# A nanobody against a thioredoxin-like fold protein from Chloroflexota

The surface covered by this nanobody consisted of a helix, the loop following it and an adjoining strand on a thioredoxin-like fold domain-containing protein from an unclassified Chloroflexota bacterium. The target sequence used may represent only one domain of that protein.

Target sequence: MEIKILCYRTPVCYSVWRVVQQAINQLSPQFPDADITINMIKDSTEIAKYTHNLLLPSLVINEKLICSGHIPSNEEVVAWLQVALATSGYQPVAMNG

Starting nanobody: QVQLQESGGGLVQAGGSLRLSCAKSGRTFVLNGMGWFRQAPGKEREFVAAIRWFDGSTNYADSVKGRFTILRDKGMNTAYLQMNSLEPEDTAVYYCAATTSDGPFPRAPKFWGQGTQVTVSS

Computed backbone of the complex, before any changes:
Amino acid sequence: MEIKILCYRTPVCYSVWRVVQQAINQLSPQFPDADITINMIKDSTEIAKYTHNLLLPSLVINEKLICSGHIPSNEEVVAWLQVALATSGYQPVAMNG
Amino acid sequence: QVQLQESGGGLVQAGGSLRLSCAKSGRTFVLNGMGWFRQAPGKEREFVAAIRWFDGSTNYADSVKGRFTILRDKGMNTAYLQMNSLEPEDTAVYYCAATTSDGPFPRAPKFWGQGTQVTVSS
Repeated sequence: MEIKILCYRTPVCYSVWRVVQQAINQLSPQFPDADITINMIKDSTEIAKYTHNLLLPSLVINEKLICSGHIPSNEEVVAWLQVALATSGYQPVAMNG
Repeated sequence: QVQLQESGGGLVQAGGSLRLSCAKSGRTFVLNGMGWFRQAPGKEREFVAAIRWFDGSTNYADSVKGRFTILRDKGMNTAYLQMNSLEPEDTAVYYCAATTSDGPFPRAPKFWGQGTQVTVSS
């Protein structure tokens, strides 16, 4: 599963990366062996493949534009990652039921 | 739950080289950084080197600067400590450590390995 963070300025890129990291870590007990790659995309030509350059920061999960124009909340990213993990064929491990 | 496992320790002659590895369990869990500390007999544990996951930036203790290099793998699961020009004073138990904290690598990181012995003979 690949996550792309589309952004120009490093502090904004880091803010999105931290929200994504925290969401992944919240989900990690349920998906301890998911293969997740996080890539930062700052190149305007690559960004244009997904969204307008004025709609940043943006989050792309498995080549699908998921959000644009704002830093997402933790709750939003957790929900999007749960769907993306299931769509990628990962099954949550049983914890207590 | 994150677990860290060191490897690569051993006995080496002064002037020699050694490469330590630290692997984290739980492939999905994302760290902010990994680092190395060491503790010689009768001394306090001291910082050696750290690397941040976000941008790959590194920080070194003055005593090892220019001799040691910290590296990370592409998958963000393993850090390496390349130790060159080893001296008897480098003899210690080397501990891998990791953090999810922002900012500089902390003095008391949350995650620790069990340690690996490095012995440098004269």

Residues are numbered sequentially along each chain, rather than by an antibody scheme. All structures and effects on binding were computed with a model, and none was measured. Each design was compared with its parent, the best design up to that point, and all replacements were in the nanobody.

In the starting complex, the nanobody's CDR1 ran from the target's loop, around P32, to its helix, around Q21. F54 of CDR2 rested against target residues T10, C13, Y14, W17 and M40, while CDR3 reached the target's Y14 and R18.

## R27→I and V30→Y

Together, R27→I and V30→Y in CDR1 were predicted to be severely damaging. In the parent, R27 formed a salt bridge with target D35 and a backbone hydrogen bond with target P32. V30 lay against the target's W17, Q21 and I24, with its backbone bonded to Q21 and N25.

The variant could not be placed reliably on the target. Isoleucine cannot form a salt bridge, and tyrosine may have been too bulky for the valine's site, but their effects were not separated. The parent was kept.

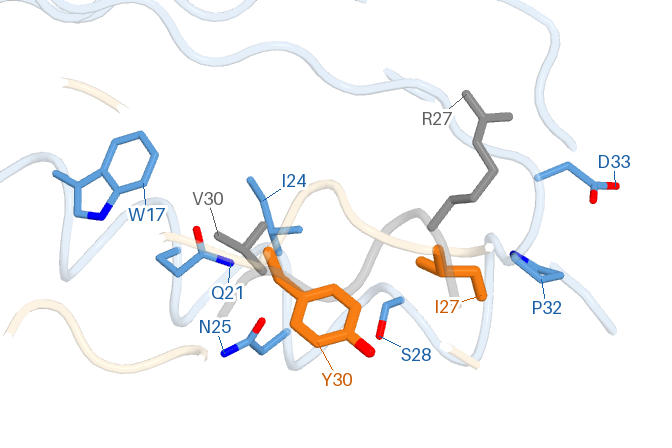
R27→I and V30→Y with target W17, Q21, I24, N25 and P32, showing old side chains in gray, new ones in orange and target residues in blue. Dashes in these pictures mark polar contacts in a single prediction; the text counts only contacts that most of the models share.

## N32→G

With N32→G, predicted binding was much weaker. The asparagine, in CDR1, had made a hydrogen bond to target Y14, and the glycine variant yielded no dependable model of the complex. Glycine both removes the side chain and frees the backbone, so it may have loosened the loop. The replacement was discarded.

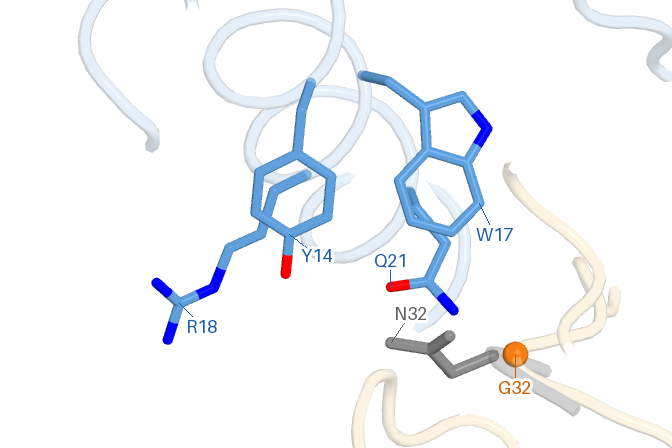
N32→G beside target Y14, W17, R18 and Q21.

## G26→P

The replacement G26→P was expected to enhance affinity. Glycine at this CDR1 position had only grazed target P32, whereas the proline ring packed against it. Nanobody R27 also gained contact with target D33 and nanobody N32 bonded to target Q21, although the backbone of T100 lost its bond to target R18.

Proline offers a nonpolar surface and restricts the backbone, and either property could have helped seat CDR1 on the target's loop. This design became the parent.

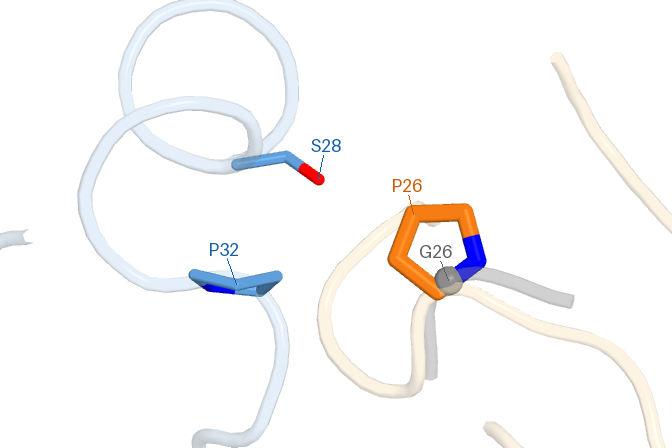
G26→P with target S28 and P32.

## P26→Q and R27→L

The calculation strongly disfavored P26→Q combined with R27→L. The pair removed the ring lying on target P32 and the arginine lying against target D33, and no reliable binding arrangement emerged. A more flexible backbone, or a hydrophobic leucine beside the target's acidic residues, could have been responsible. P26 and R27 were retained.

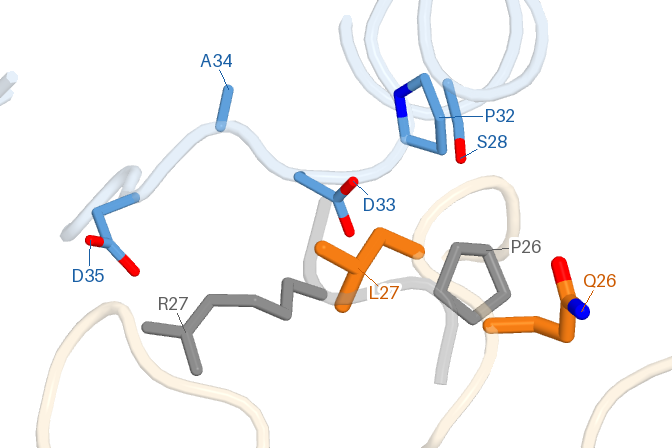
P26→Q and R27→L, laid onto the parent's pose, with target P32, D33, A34 and D35.

## N32→L

Predicted binding was greatly reduced by N32→L. In this parent, the asparagine made a hydrogen bond to target Q21. Leucine is similar in size but cannot bond through its side chain. Because the variant's position on the target was uncertain, the contacts could not establish whether that difference mattered. The parent was unchanged.

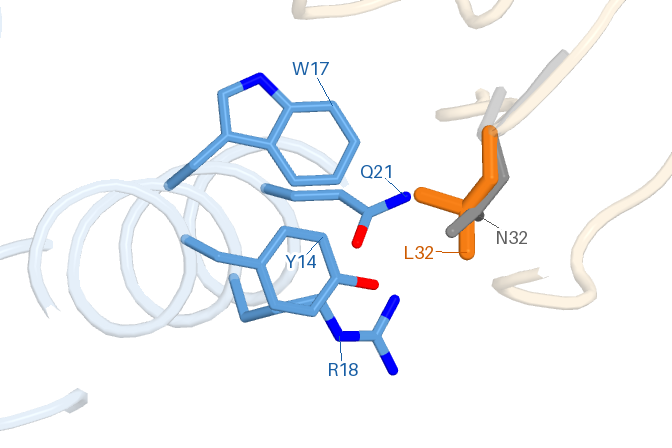
N32→L, superimposed on the parent's pose, near target Y14, W17, R18 and Q21.

## N32→Y

At the same position, N32→Y was predicted to be advantageous. Tyrosine exchanged the bond to target Q21 for packing against target Y14 and W17. Elsewhere, nanobody V30 reached target I38 and the backbone of T100 bonded to target R18 and Q21, while D102 lost its salt bridge with R18.

The asparagine's hydrogen bond was therefore dispensable. A flat ring plausibly suited the target's aromatic pair in a way that branched leucine did not. Y32 was carried forward.

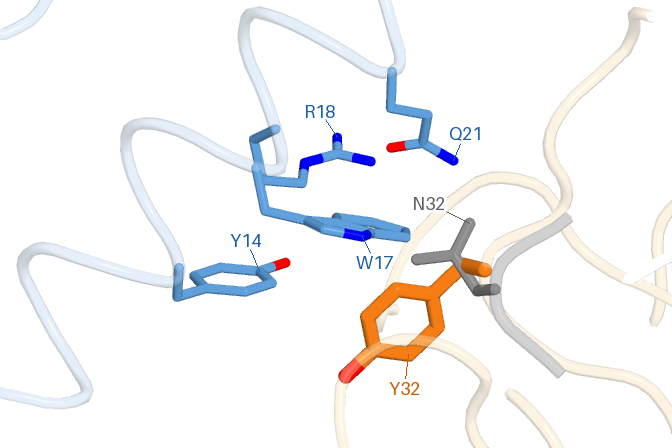
N32→Y alongside target Y14, W17, R18 and Q21.

## Y32→P

The replacement Y32→P was expected to reduce affinity sharply. It removed the ring that had rested on target Y14 and W17, and the model no longer settled on a credible complex. Proline also lacks a backbone NH and may have forced an unsuitable turn on this part of CDR1. The tyrosine design remained the parent.

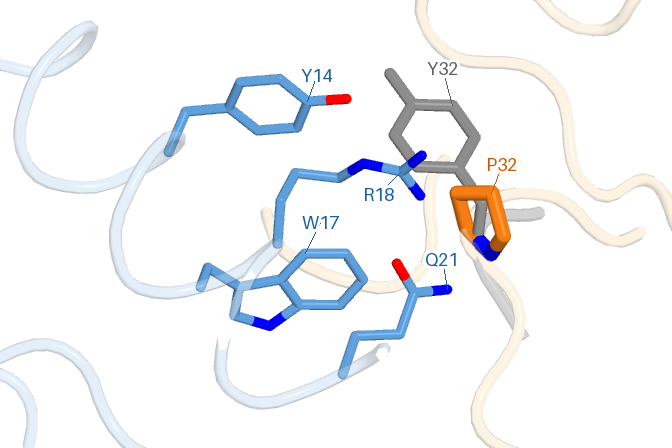
Y32→P, overlaid on the parent's pose, with target Y14, W17, R18 and Q21.

## D102→N

In CDR3, D102→N left predicted binding essentially unchanged. The aspartate had made a hydrogen bond to target Y14, which the asparagine only brushed. Neither this bond nor the negative charge seemed essential, consistent with the earlier loss of the salt bridge to target R18. As the replacement brought no gain, D102 stayed.

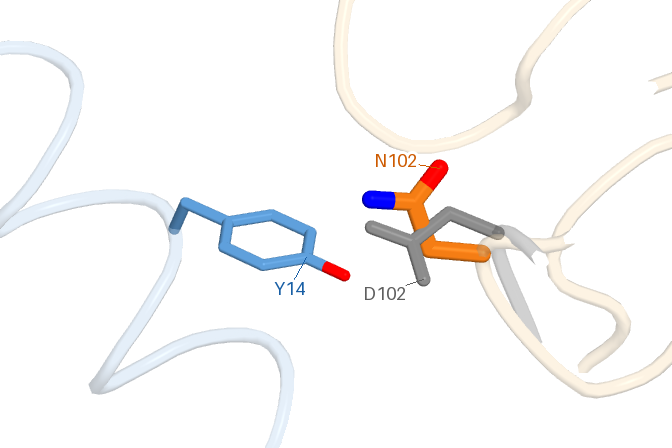
D102→N next to target Y14.

## P26→T and R27→W

The combination of P26→T and R27→W was strongly disfavored by the calculation. In the parent, P26 lay on target P32, while R27 bonded to the backbone of that residue, contacted target D33 and D35, and formed a salt bridge with D35. The variant had no well-defined placement and was set aside.

Like isoleucine and leucine, tryptophan removed a positive charge from beside an acidic patch. Arginine may be preferred there, although it was never replaced on its own.

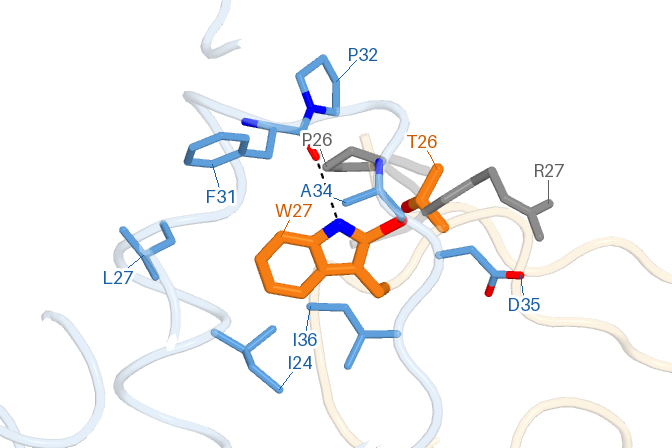
P26→T and R27→W with target F31, P32, A34, D35 and I36.

## Y32→A and W53→Q

Predicted binding was improved by Y32→A together with W53→Q in CDR2. Alanine gave up the tyrosine's packing on target Y14 and W17, keeping only marginal contact with W17 and Q21. Glutamine packed against target W17, which the tryptophan had scarcely reached. Nanobody V30 lost contact with target W17 and I38.

Removing two large rings may have let the loops settle more comfortably around target W17, but neither replacement could be credited alone. An aromatic residue at position 32 was evidently not required in this setting. Both replacements entered the parent.

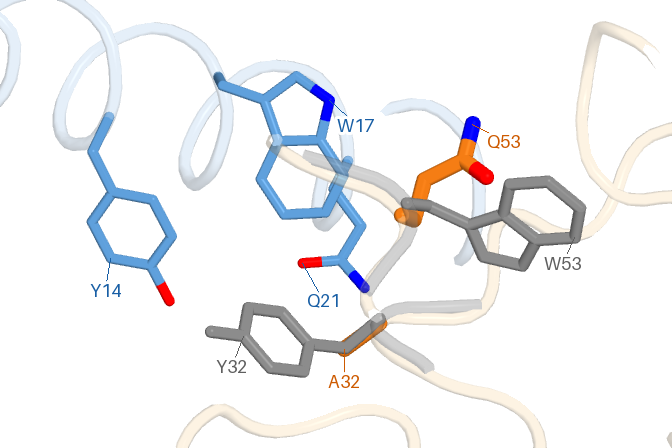
Y32→A and W53→Q around target Y14, W17 and Q21.

## L31→H

With L31→H in CDR1, predicted binding was weaker. Both leucine and histidine made only glancing contact with target W17 and Q21. The difference appeared at nanobody T28, which lost its hydrogen bond to the backbone of target D33 and its packing on target A34. This suggested that leucine helped indirectly by supporting the shape of CDR1. L31 was kept.

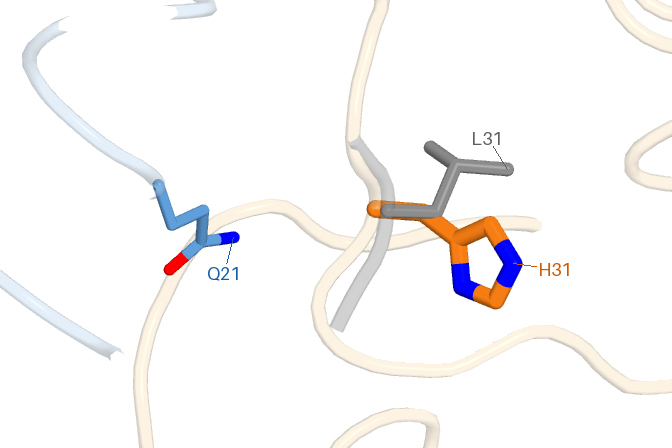
L31→H near target Q21.

## V30→N

The replacement V30→N was predicted to be highly damaging. Valine had packed on target Q21 and I24, with its backbone bonded to target Q21 and N25. Asparagine kept the packing on Q21 and the bond to N25, but lost the I24 contact and the bond to Q21. Nanobody T28 also left target A34, and T100 lost its backbone bond to target Q21.

A polar amide is a poor partner for isoleucine, and the spread of the losses suggested that valine anchored the surrounding interface. The parent was retained.

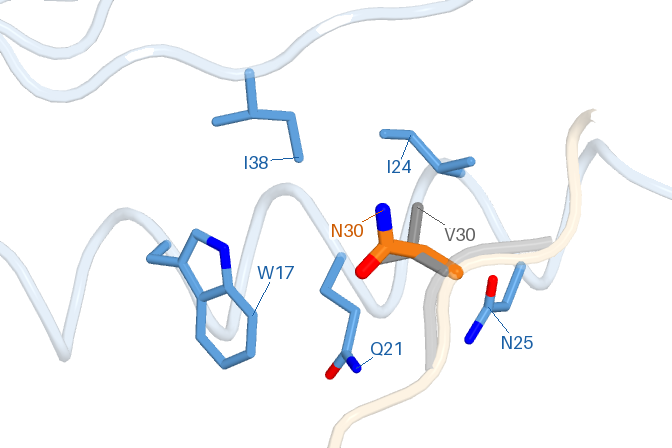
V30→N among target W17, Q21, I24, N25 and I38.

## T100→W and D102→I

Introducing T100→W and D102→I into CDR3 was expected to reduce affinity substantially. The backbone at position 100 kept its bond to target Q21 but lost the one to target R18. Isoleucine replaced the aspartate's hydrogen bond to target Y14 with purely nonpolar contact on Y14 and W17, and nanobody V30 regained contact with target W17 and I38.

The added packing thus did not translate into a better prediction. Bulky hydrophobic residues may have displaced CDR3 from the target's helix. Neither replacement was adopted.

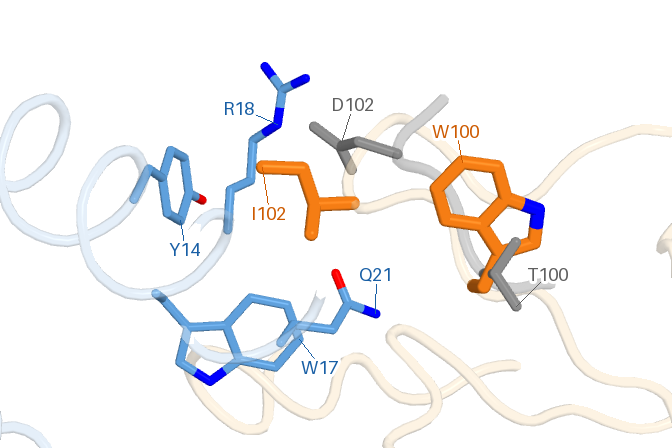
T100→W and D102→I with target Y14, W17, R18 and Q21.

## R107→E and P109→V

The calculation favored R107→E paired with P109→V. Neither CDR3 position made persistent contact with the target, before or after, so the contacts did not explain the result. Reversing a charge and releasing a proline's constraint could have altered the loop's conformation, but this remained conjecture. The design became the new parent.

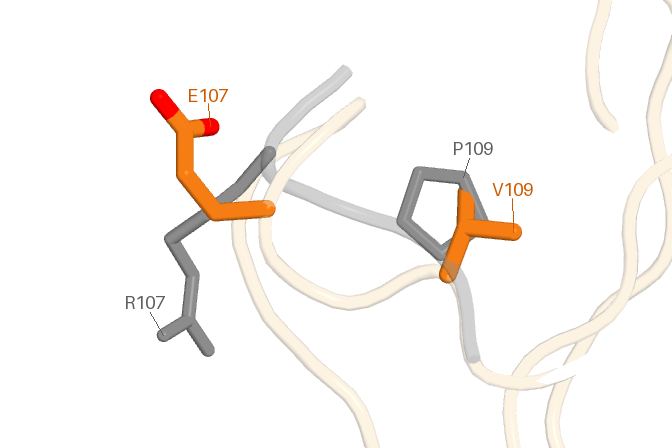
R107→E and P109→V, with no target residue close enough to be drawn.

## F29→S and Q53→Y

Predicted binding was reduced by F29→S with Q53→Y. The phenylalanine in CDR1 had covered target N25 and S28, which the small serine hardly reached. At position 53, tyrosine packed on target W17, as glutamine had. Lost coverage of the target's helix was a plausible cause, although the tyrosine may also have contributed. F29 and Q53 were retained.

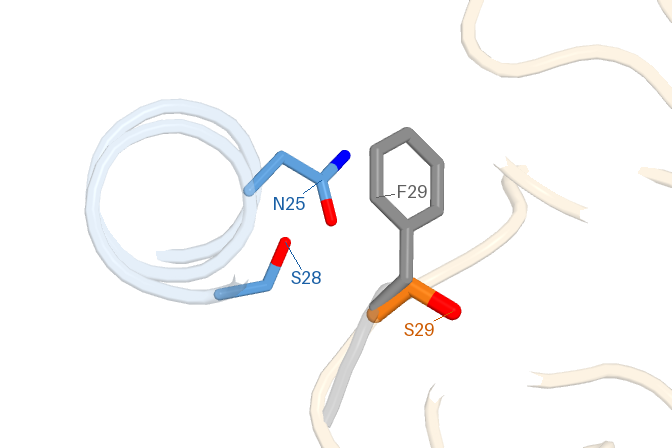
F29→S beside target N25 and S28.

## V30→T and D102→Y

For V30→T with D102→Y, predicted binding was far weaker. Threonine preserved the backbone bonds to target Q21 and N25 and the packing on Q21, but lost the valine's contacts with target I24 and I38. Tyrosine lay against target Y14 in place of the aspartate's hydrogen bond.

Threonine has nearly the shape of valine, with a hydroxyl replacing a methyl group. Its separation from the target's isoleucines echoed V30→N and suggested a need for nonpolar character, though D102→Y may have shared the responsibility. The parent stood.

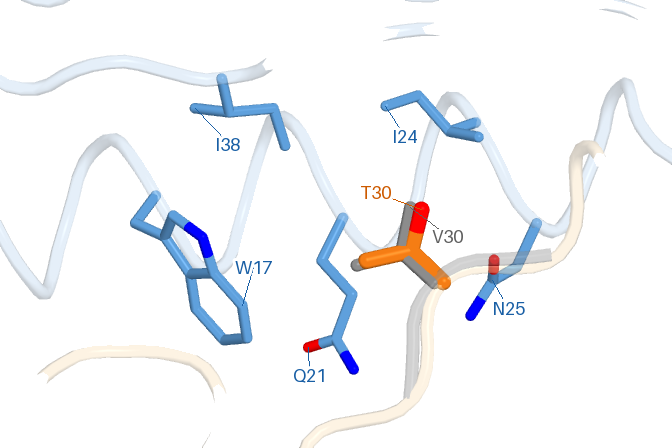
V30→T with target W17, Q21, I24, N25 and I38.

## A32→P

The replacement A32→P was predicted to be damaging. Proline packed on target W17 and Q21, which alanine had only skimmed. Nanobody R27 gained a salt bridge with target D35 and V30 gained contact with target W17, but the backbone of T100 lost its bond to target Q21.

Proline was thus disfavored here in both parents tested, suggesting that its backbone constraint outweighed any extra packing. A32 was kept.

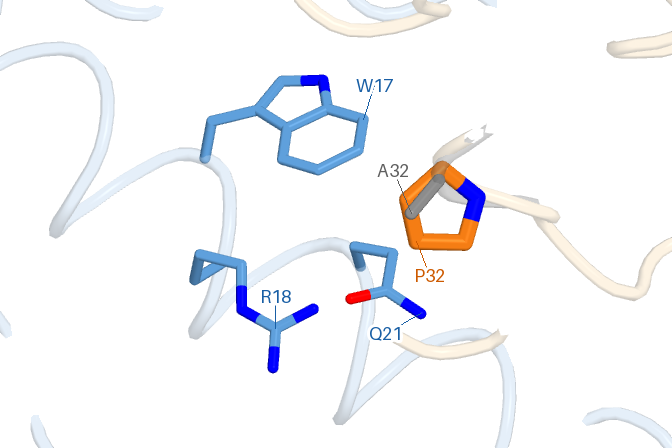
A32→P with target W17, R18 and Q21.

## The final design and the target's preferences

The best design was the one obtained with R107→E and P109→V. Relative to the start, it also carried G26→P, N32→A and W53→Q. Its predicted binding was far stronger than that of the starting nanobody, and its interface was modelled with confidence.

Final nanobody: QVQLQESGGGLVQAGGSLRLSCAKSPRTFVLAGMGWFRQAPGKEREFVAAIRQFDGSTNYADSVKGRFTILRDKGMNTAYLQMNSLEPEDTAVYYCAATTSDGPFPEAVKFWGQGTQVTVSS

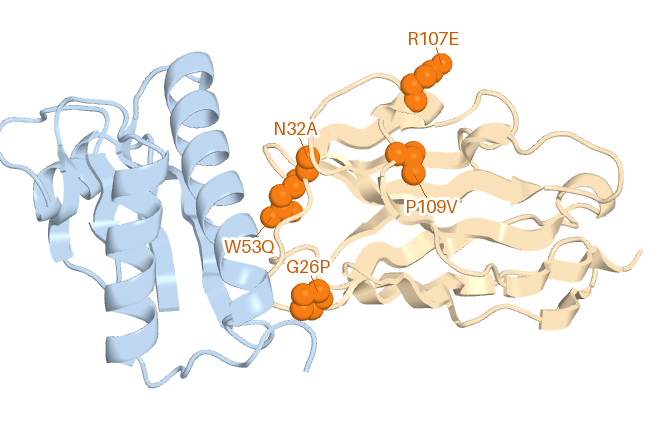
The final complex, with the target in pale blue, the nanobody in pale orange and side chains that differ from the start as orange spheres.

The predictions favored an interface carried largely by CDR1. At the target's loop, they favored proline at nanobody position 26 against target P32, with R27 beside the acidic D35. Along the target's helix, they favored a small nonpolar valine at position 30 against I24 and the neighboring strand's I38, supported by L31 and apparently by the broad ring of F29. Nanobody T28, bonded to the backbone of target residues 31 to 34, and F54, set among target T10, C13, Y14, W17 and M40, made extensive contacts but were never varied.

Near target W17, the calculation preferred the nanobody pairing of A32 with Q53, and tyrosine at 32 also served in an earlier parent. In CDR3, it favored retaining T100, whose backbone bonded to target R18 and Q21, and accepted either aspartate or asparagine at 102. The nanobody's E107 and V109 were favored as a pair, without direct contact.

The predictions argued against polar residues at nanobody position 30 and against glycine, leucine or proline at 32. Designs with hydrophobic replacements at 27, or bulky ones at 100 and 102, were also disfavored, though these were tested only in combination. Additional packing was not sufficient in itself: the best predictions combined close nonpolar fit with intact backbone hydrogen bonds to the target's helix and loop.